The target is profilin from an unclassified Caudoviricetes virus, possibly one domain of it: MGEDSQEVQSAVEGSKVKGLNTEVTDNLELFSKHFTMKERNGIIMITHNETGKVVKRAKSTTAIHEWVTRAIVVLKEHYV

The starting binder is a nanobody, numbered sequentially along its chain: EVQLVESGGGLVQAGGSLRLSCVASGISIGGLQMAWYRQPPGNERDWVATILFSLTAYADSVKGRFTVSRDNAKNTLYLQMNSLEPEDTATYYCWDDDNDIWGQGTLVTVSS

Here is the predicted structure of the unmutated complex.
């Protein structure tokens, strides 16, 4: 189980939901291998781990969540 | 100001090929999550392809026929469309997911 990759889950729920879809946990683990999400001064930034490039900035958690969802689609085509 | 400008659309016979271009200004597009969408006449806008860094994903209806690519030096996103079918007739739009910016669209008409 990818316990180290639960950062995004913990931020969303504040708890680890037992019986949660393994696919959801695997998707978030996959995302966190390639991207890091941080907040500074009310702006949420997504950084690509390998290059250090900030690829998305938004104040809206909805916009960030949608970006992440679309990025996971691309990642799954290549890593799962 | 960030702008995306599509070009390369036109009339083509079924089985033909076209390459669409999306030239970006005001940003460097390398690494960004960008996509092609299309809107068939009288229909909603449908997802076609996405690129994120060098990784790509495609709608099932275009897999194996369409290729999305990016030339960072020219700040341009491409859509190579091969084996075109009448069902591919649509206005094609370039989208910058990072800035939520759309281009004006370029019309592709595929005749049988």
């Amino acid at each position: 189980m990818g316990e180290d990759s639960q950062e995004v889950q913990s931020a969303v729920e504040g708890s680890k939901v037992k019986g949660l879809n393994t696919e959801v946990t695997d998707n978030l683990e996959l995302f966190s291998k390639h991207f890091t999400m941080k907040e500074r001064n009310g702006i949420i930034m997504i950084t690509h781990n390998e290059t250090g490039k900030v690829v998305k900035r938004a104040k809206s958690t909805t916009a960030i969540h949608e970006w992440v969802t679309r990025a996971i689609v691309v990642l799954k085509e290549h890593y799962v | 100001e960030v702008q995306l400008v599509e070009s390369g659309g036109g009339l083509v016979q079924a089985g033909g090929s076209l390459r669409l271009s999306c030239v970006a200004s005001g940003i460097s597009i390398g690494g960004l999550q960008m996509a092609w969408y299309r809107q068939p006449p009288g229909n909603e806008r449908d997802w076609v392809a996405t690129i994120l860094f060098s990784l790509t994903a495609y709608a099932d209806s275009v897999k194996g026929r369409f290729t999305v690519s990016r030339d960072n030096a020219k700040n341009t996103l491409y859509l190579q469309m091969n084996s075109l079918e009448p069902e591919d007739t649509a206005t094609y739009y370039c989208w910058d997911d990072d800035n939520d910016i759309w281009g004006q669209g370029t019309l592709v008409t595929v005749s049988s």

Every structure and outcome here is a computed prediction, and nothing was measured in an assay.

Round 1 makes the swaps G30S/T56S, and the variant scores below the starting design. Binder position 30, in CDR1, keeps its backbone hydrogen bond to target K53, and position 56, in CDR2, keeps its own to target H78. Backbone bonds can survive a change of side chain, so these contacts do not explain the drop. Both swaps are discarded.

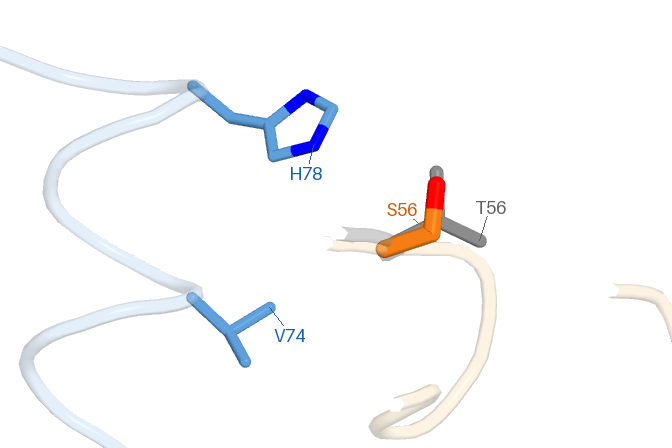
T56S is shown beside target V74 and H78, with the old side chain gray, the new one orange and target residues blue. In every panel, a dashed line is a polar contact in that particular model; the text goes by what most predictions agree on, which may be fewer bonds.

Round 2 tries G31N in CDR1, which comes out behind in the prediction. Like the glycine, the asparagine only grazes target K53 and V55. Elsewhere, binder G30 loses its hydrogen bond to target K53, binder Q33 stops resting against target A71, and binder D98 loses a bond to the backbone of target K56. Replacing a flexible glycine may shift the loop in this setting.

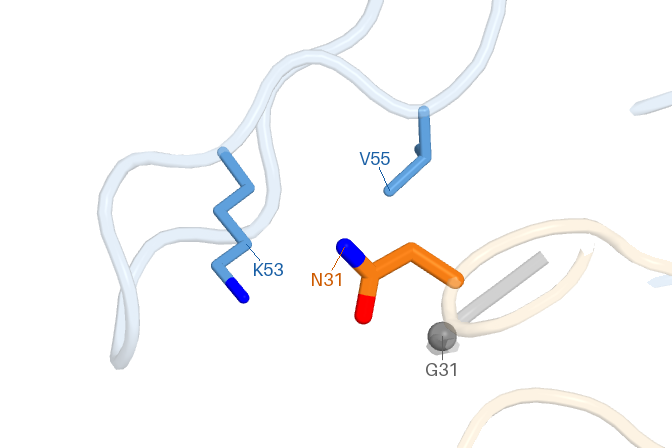
G31N is shown with target K53 and V55.

In round 3, T50L/L52F is far inferior by the score. In the starting design's CDR2, T50 lies against target V74, and L52 nestles among target F35, W67 and A71. The variant cannot be placed reliably on the target. Both replacements are hydrophobic but larger, so crowding is a plausible cause, though neither can be blamed individually.

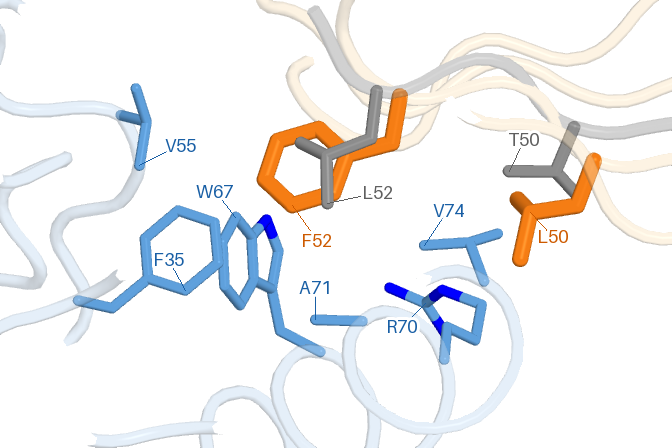
T50L/L52F is shown with target F35, V55, W67, R70, A71 and V74.

Round 4 combines G31N/F53L/T56S/D98S and comes out ahead in the prediction, becoming the working design. In CDR3, D98 touched target K56 and hydrogen-bonded to its backbone. The smaller, neutral S98 keeps a backbone bond to that lysine and forms hydrogen bonds to target W67 and the backbone of target V55. In CDR2, L53 still meets target F35 and H48 but gives up the phenylalanine's contact with target V55.

Binder N31 remains peripheral, binder S56 and G30 lack the earlier backbone bonds at those positions, and binder A57 now reaches target E77. No single swap can take the credit. G31N and T56S both appeared in losing variants, a reminder that a swap's effect can depend on its companions.

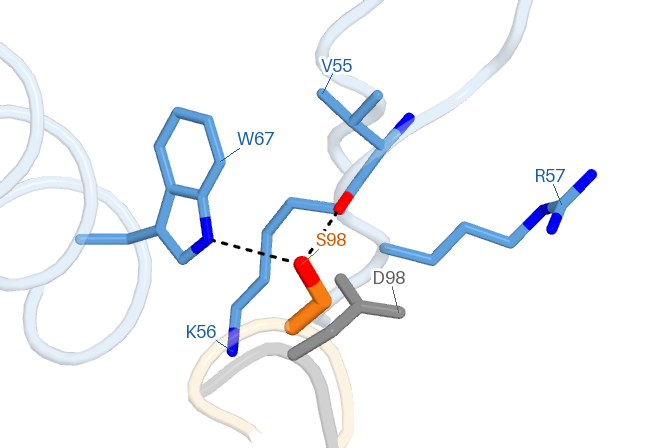
D98S is shown with target V55, K56, R57 and W67.

Round 5 introduces T50D, and the result scores far below the working design. The CDR2 threonine sat against target V74, whereas the aspartate hardly reaches that valine or target R70. A nearby arginine does not guarantee a salt bridge, and none forms here. The likely cost is trading a snug nonpolar contact for a charge with no good partner.

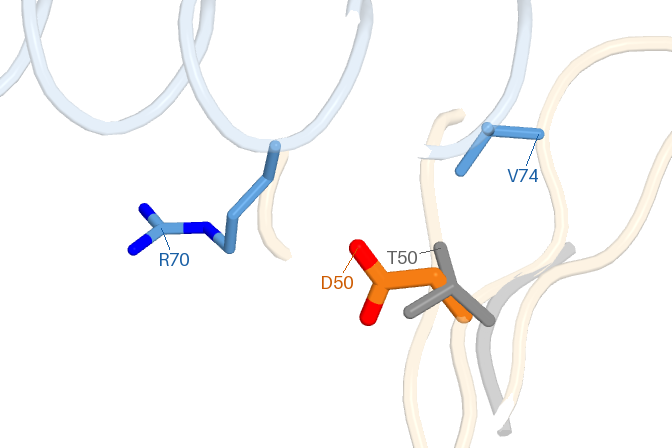
T50D is shown with target R70 and V74.

T50M/S98H, in round 6, is predicted to be very harmful. Binder M50 touches more of the target helix than threonine did, spanning R70, V73 and V74. Binder H98 leans on target K56 and R57 and keeps the backbone bond to the lysine, but loses serine's bonds to target V55 and W67. Binder A57 also leaves target E77. Either swap could be responsible, and wider contact clearly need not mean a better fit.

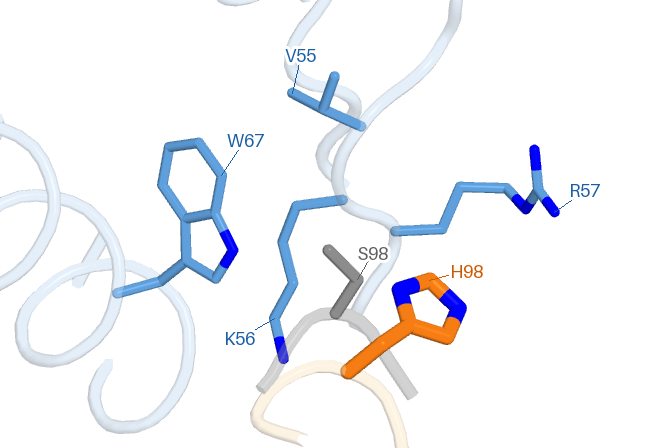
S98H is shown with target V55, K56, R57 and W67.

Round 7 tests N31L/L55I, which scores about level with the working design. In CDR1, L31 settles against target T51 and K53, where asparagine made only glancing contact. In CDR2, I55 extends the leucine's contact with target H78 to V74, L75 and Y79 as well. The added contacts bring no net predicted benefit, and the pair is not kept.

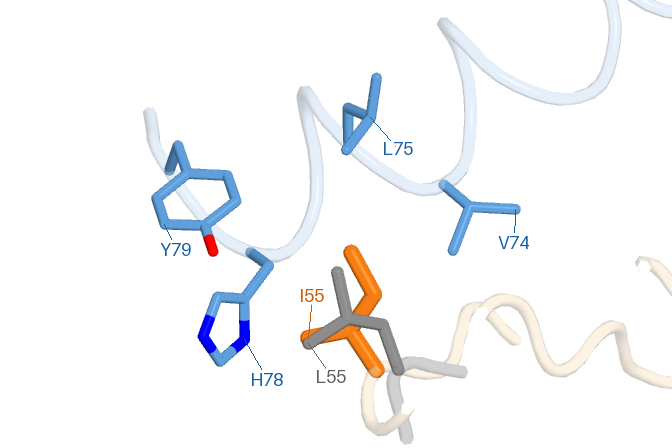
L55I is shown with target V74, L75, H78 and Y79.

In round 8, L53F/S98A is predicted to be harmless but no improvement. The restored binder F53 meets target F35 and H48, just as leucine does. Binder A98 has no hydroxyl and makes none of serine's hydrogen bonds. Binder L32 gains contact with target V55 and binder L55 with target Y79, while binder A57 loses target E77. Serine's bonds therefore look dispensable, unless these other changes compensate. The working design stays as it is.

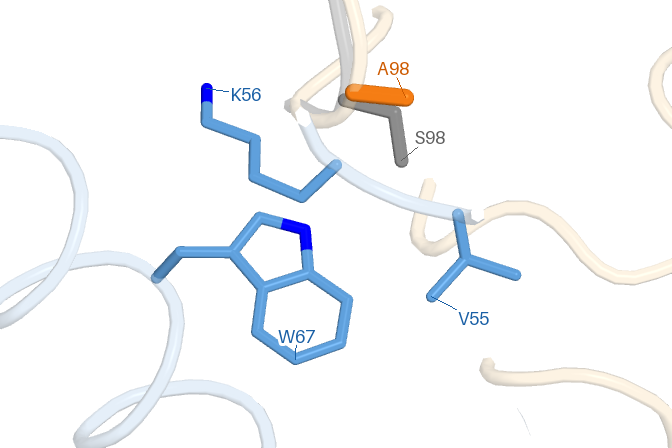
S98A is shown with target V55, K56 and W67.

Round 9 makes the single CDR2 swap L52I, which is inferior by the score. Isoleucine keeps leucine's contacts with target W67, A71 and V74 but misses target F35. Its neighbours rearrange too: binder N31 gains contacts with target V54 and V55, binder Q33 trades target A71 for a hydrogen bond to target R70, and binder D97 loses its backbone bond to target K56. The two side chains are the same size, but isoleucine branches closer to the backbone, which suggests that this hydrophobic site is sensitive to shape.

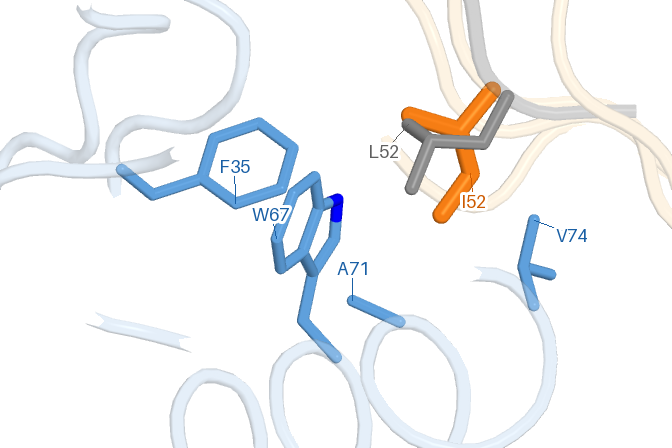
L52I is shown with target F35, W67, A71 and V74.

Round 10 brings L32I/Q33N/L52N/L55V and falls far behind in the prediction. No dependable binding pose emerges. In the working design, binder Q33 lies along target W67, R70 and A71 and hydrogen-bonds to the helix backbone, which a shorter asparagine may not reach. L52N puts a polar amide into a hydrophobic site. These are likelier culprits than the conservative swaps at binder L32, near target V55, and binder L55, beside target H78, but the round cannot separate them.

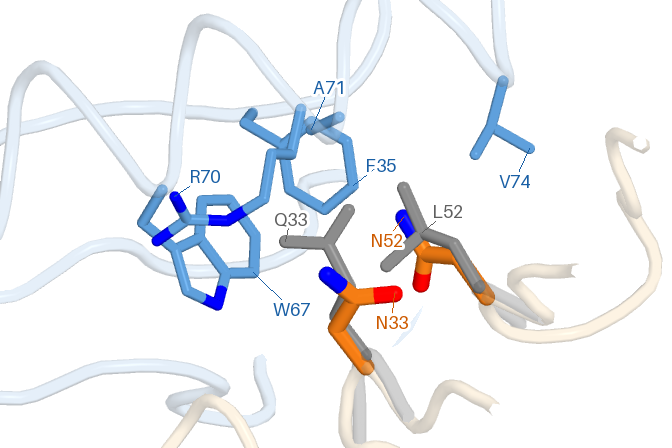
Q33N and L52N are shown with target F35, W67, R70, A71 and V74, with the variant laid onto the earlier design's pose.

Round 11 changes only D97T, in CDR3, and scores far below the working design. The aspartate forms a salt bridge with target R70, rests against that arginine and target W67, and makes a backbone bond to target K56. With threonine, the position of the whole binder becomes uncertain. A neutral side chain cannot replace the salt bridge, so the negative charge is probably an anchor for the interface.

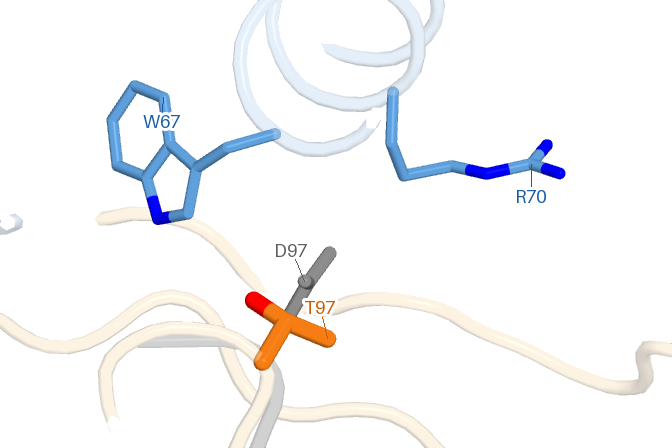
D97T is shown with target W67 and R70.

The CDR2 pair L53P/S56N comes out behind in round 12. Binder P53 retains leucine's contact with target H48 but loses target F35. Binder N56 makes a backbone bond to target H78 that serine lacked, while binder L52 shifts away from target W67 and toward target L75. Proline's short, rigid ring may reshape the loop at a cost that the new bond does not repay.

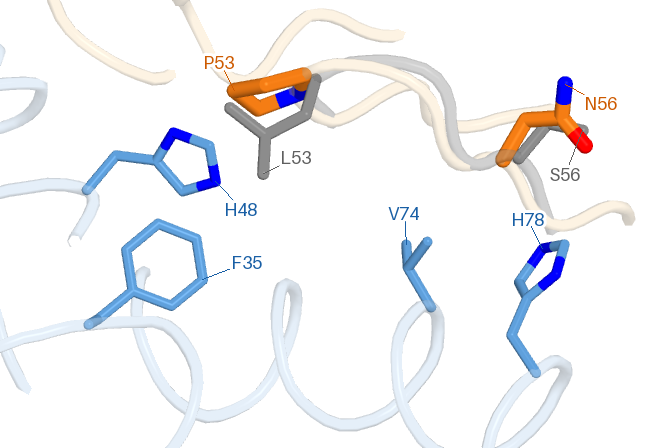
L53P/S56N is shown with target F35, H48, V74 and H78.

Round 13 applies S28D/Q33L in CDR1, which is superior by the score and becomes the working design. Binder position 28 has no lasting contact with the target before or after. Binder L33 gives up glutamine's hydrogen bonds and its contact with target A71, but stays against target W67 and R70. A tryptophan ring and the nonpolar stem of an arginine are reasonable partners for leucine.

Binder D97 now forms a salt bridge with target K56 as well as R70, while losing its backbone bond and its contact with target W67. Binder L53 gains target V55, binder A57 gains target V73, and binder S98 loses its bond to target V55. The predicted gain could come from the leucine, the added charge or this resettling.

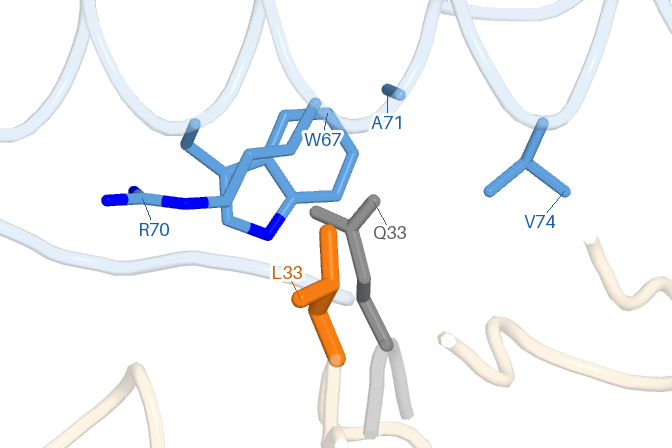
Q33L is shown with target W67, R70, A71 and V74.

In round 14, L32A leaves the score essentially unchanged. The CDR1 leucine only brushes target V55, and alanine makes no consistent contact. Trimming a side chain without penalty suggests that its bulk contributes little. The swap is not carried forward.

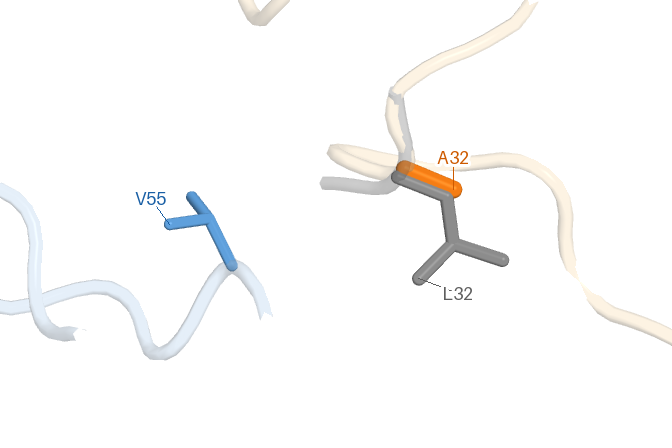
L32A is shown with target V55.

Round 15 tries L33D/L52T/S56P/D97S, predicted to be severely harmful. The variant has no credible placement on the target. It replaces binder L33, which lay against target W67 and R70, and binder L52, which met target F35, V55, W67 and A71, with more polar residues. It also removes binder D97's salt bridges and puts proline at binder position 56, whose backbone by now bonds to target H78. Any of these could hurt, and losing D97 alone was already costly in round 11.

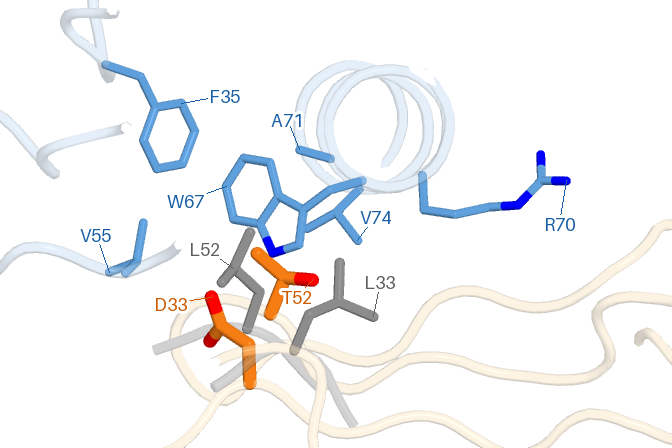
L33D and L52T are shown with target F35, V55, W67, R70, A71 and V74.

With L32D, round 16 scores above the working design and replaces it. The CDR1 aspartate has no persistent target contact, not even leucine's light touch on target V55, and binder L53 loses target F35. The contacts do not explain the gain. Since alanine made no difference here, simply removing leucine is an unlikely reason. Longer-range attraction to the target's lysine- and arginine-rich surface is one possibility.

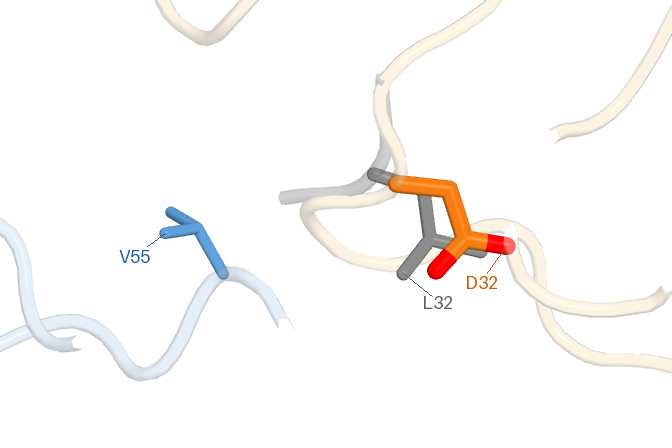
L32D is shown with target V55.

Round 17 tests S56D/S98R, which comes out behind in the prediction. In CDR2, D56 keeps the backbone bond to target H78 and adds a side-chain hydrogen bond to it. In CDR3, R98 only skims target K56, as serine now does, and binder L53 regains target F35. The contacts show no obvious loss, although an arginine near the target's lysine may be repelled. Neither swap is kept.

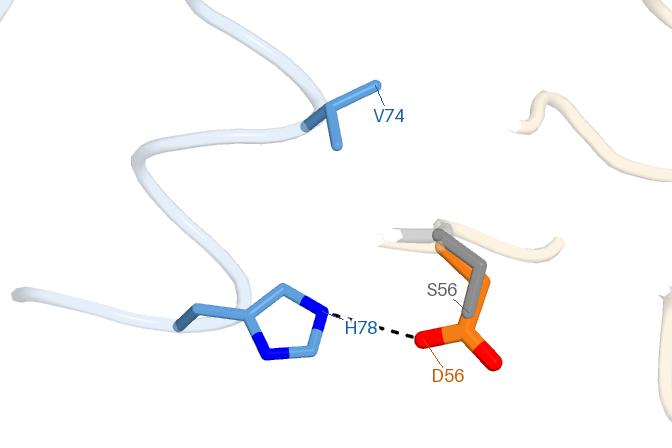
S56D is shown with target V74 and H78.

The best design is the one from round 16, carrying S28D/G31N/L32D/Q33L/F53L/T56S/D98S. It scores far above the start, and its interface is predicted with confidence.

Its sequence is: EVQLVESGGGLVQAGGSLRLSCVASGIDIGNDLMAWYRQPPGNERDWVATILLSLSAYADSVKGRFTVSRDNAKNTLYLQMNSLEPEDTATYYCWDDSNDIWGQGTLVTVSS

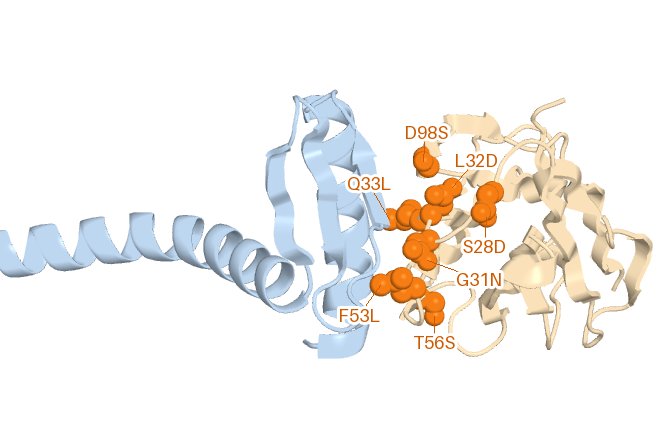
The whole final complex is shown with the target pale blue, the binder pale orange and the side chains that differ from the start as orange spheres.

Against this target, the predictions favor a closely fitted hydrophobic centre flanked by salt bridges. Binder position 52 prefers leucine against target F35, V55, W67 and A71, and position 50 suits a compact threonine against target V74. Binder L33 and W95 cover target R70, with L33 also meeting target W67. Binder L53, L55 and A57 extend the nonpolar contact to target H48, V73, V74 and H78, and positions 53 and 55 appear to tolerate similar hydrophobic residues. Binder D97 supplies the negative charge for target K56 and R70, while framework K63, never varied, pairs with target E77.

At the edges, the favored design has binder N31 against target K53 to V55, small residues at binder positions 56 and 98, and aspartates at 28 and 32 that make no steady contact. The predictions argue against neutralizing D97, charging position 50 or changing the shape of L52. With less certainty, since these swaps came in groups, they also disfavor bulk at 50, polar residues at 52, large side chains at 98 and proline in CDR2.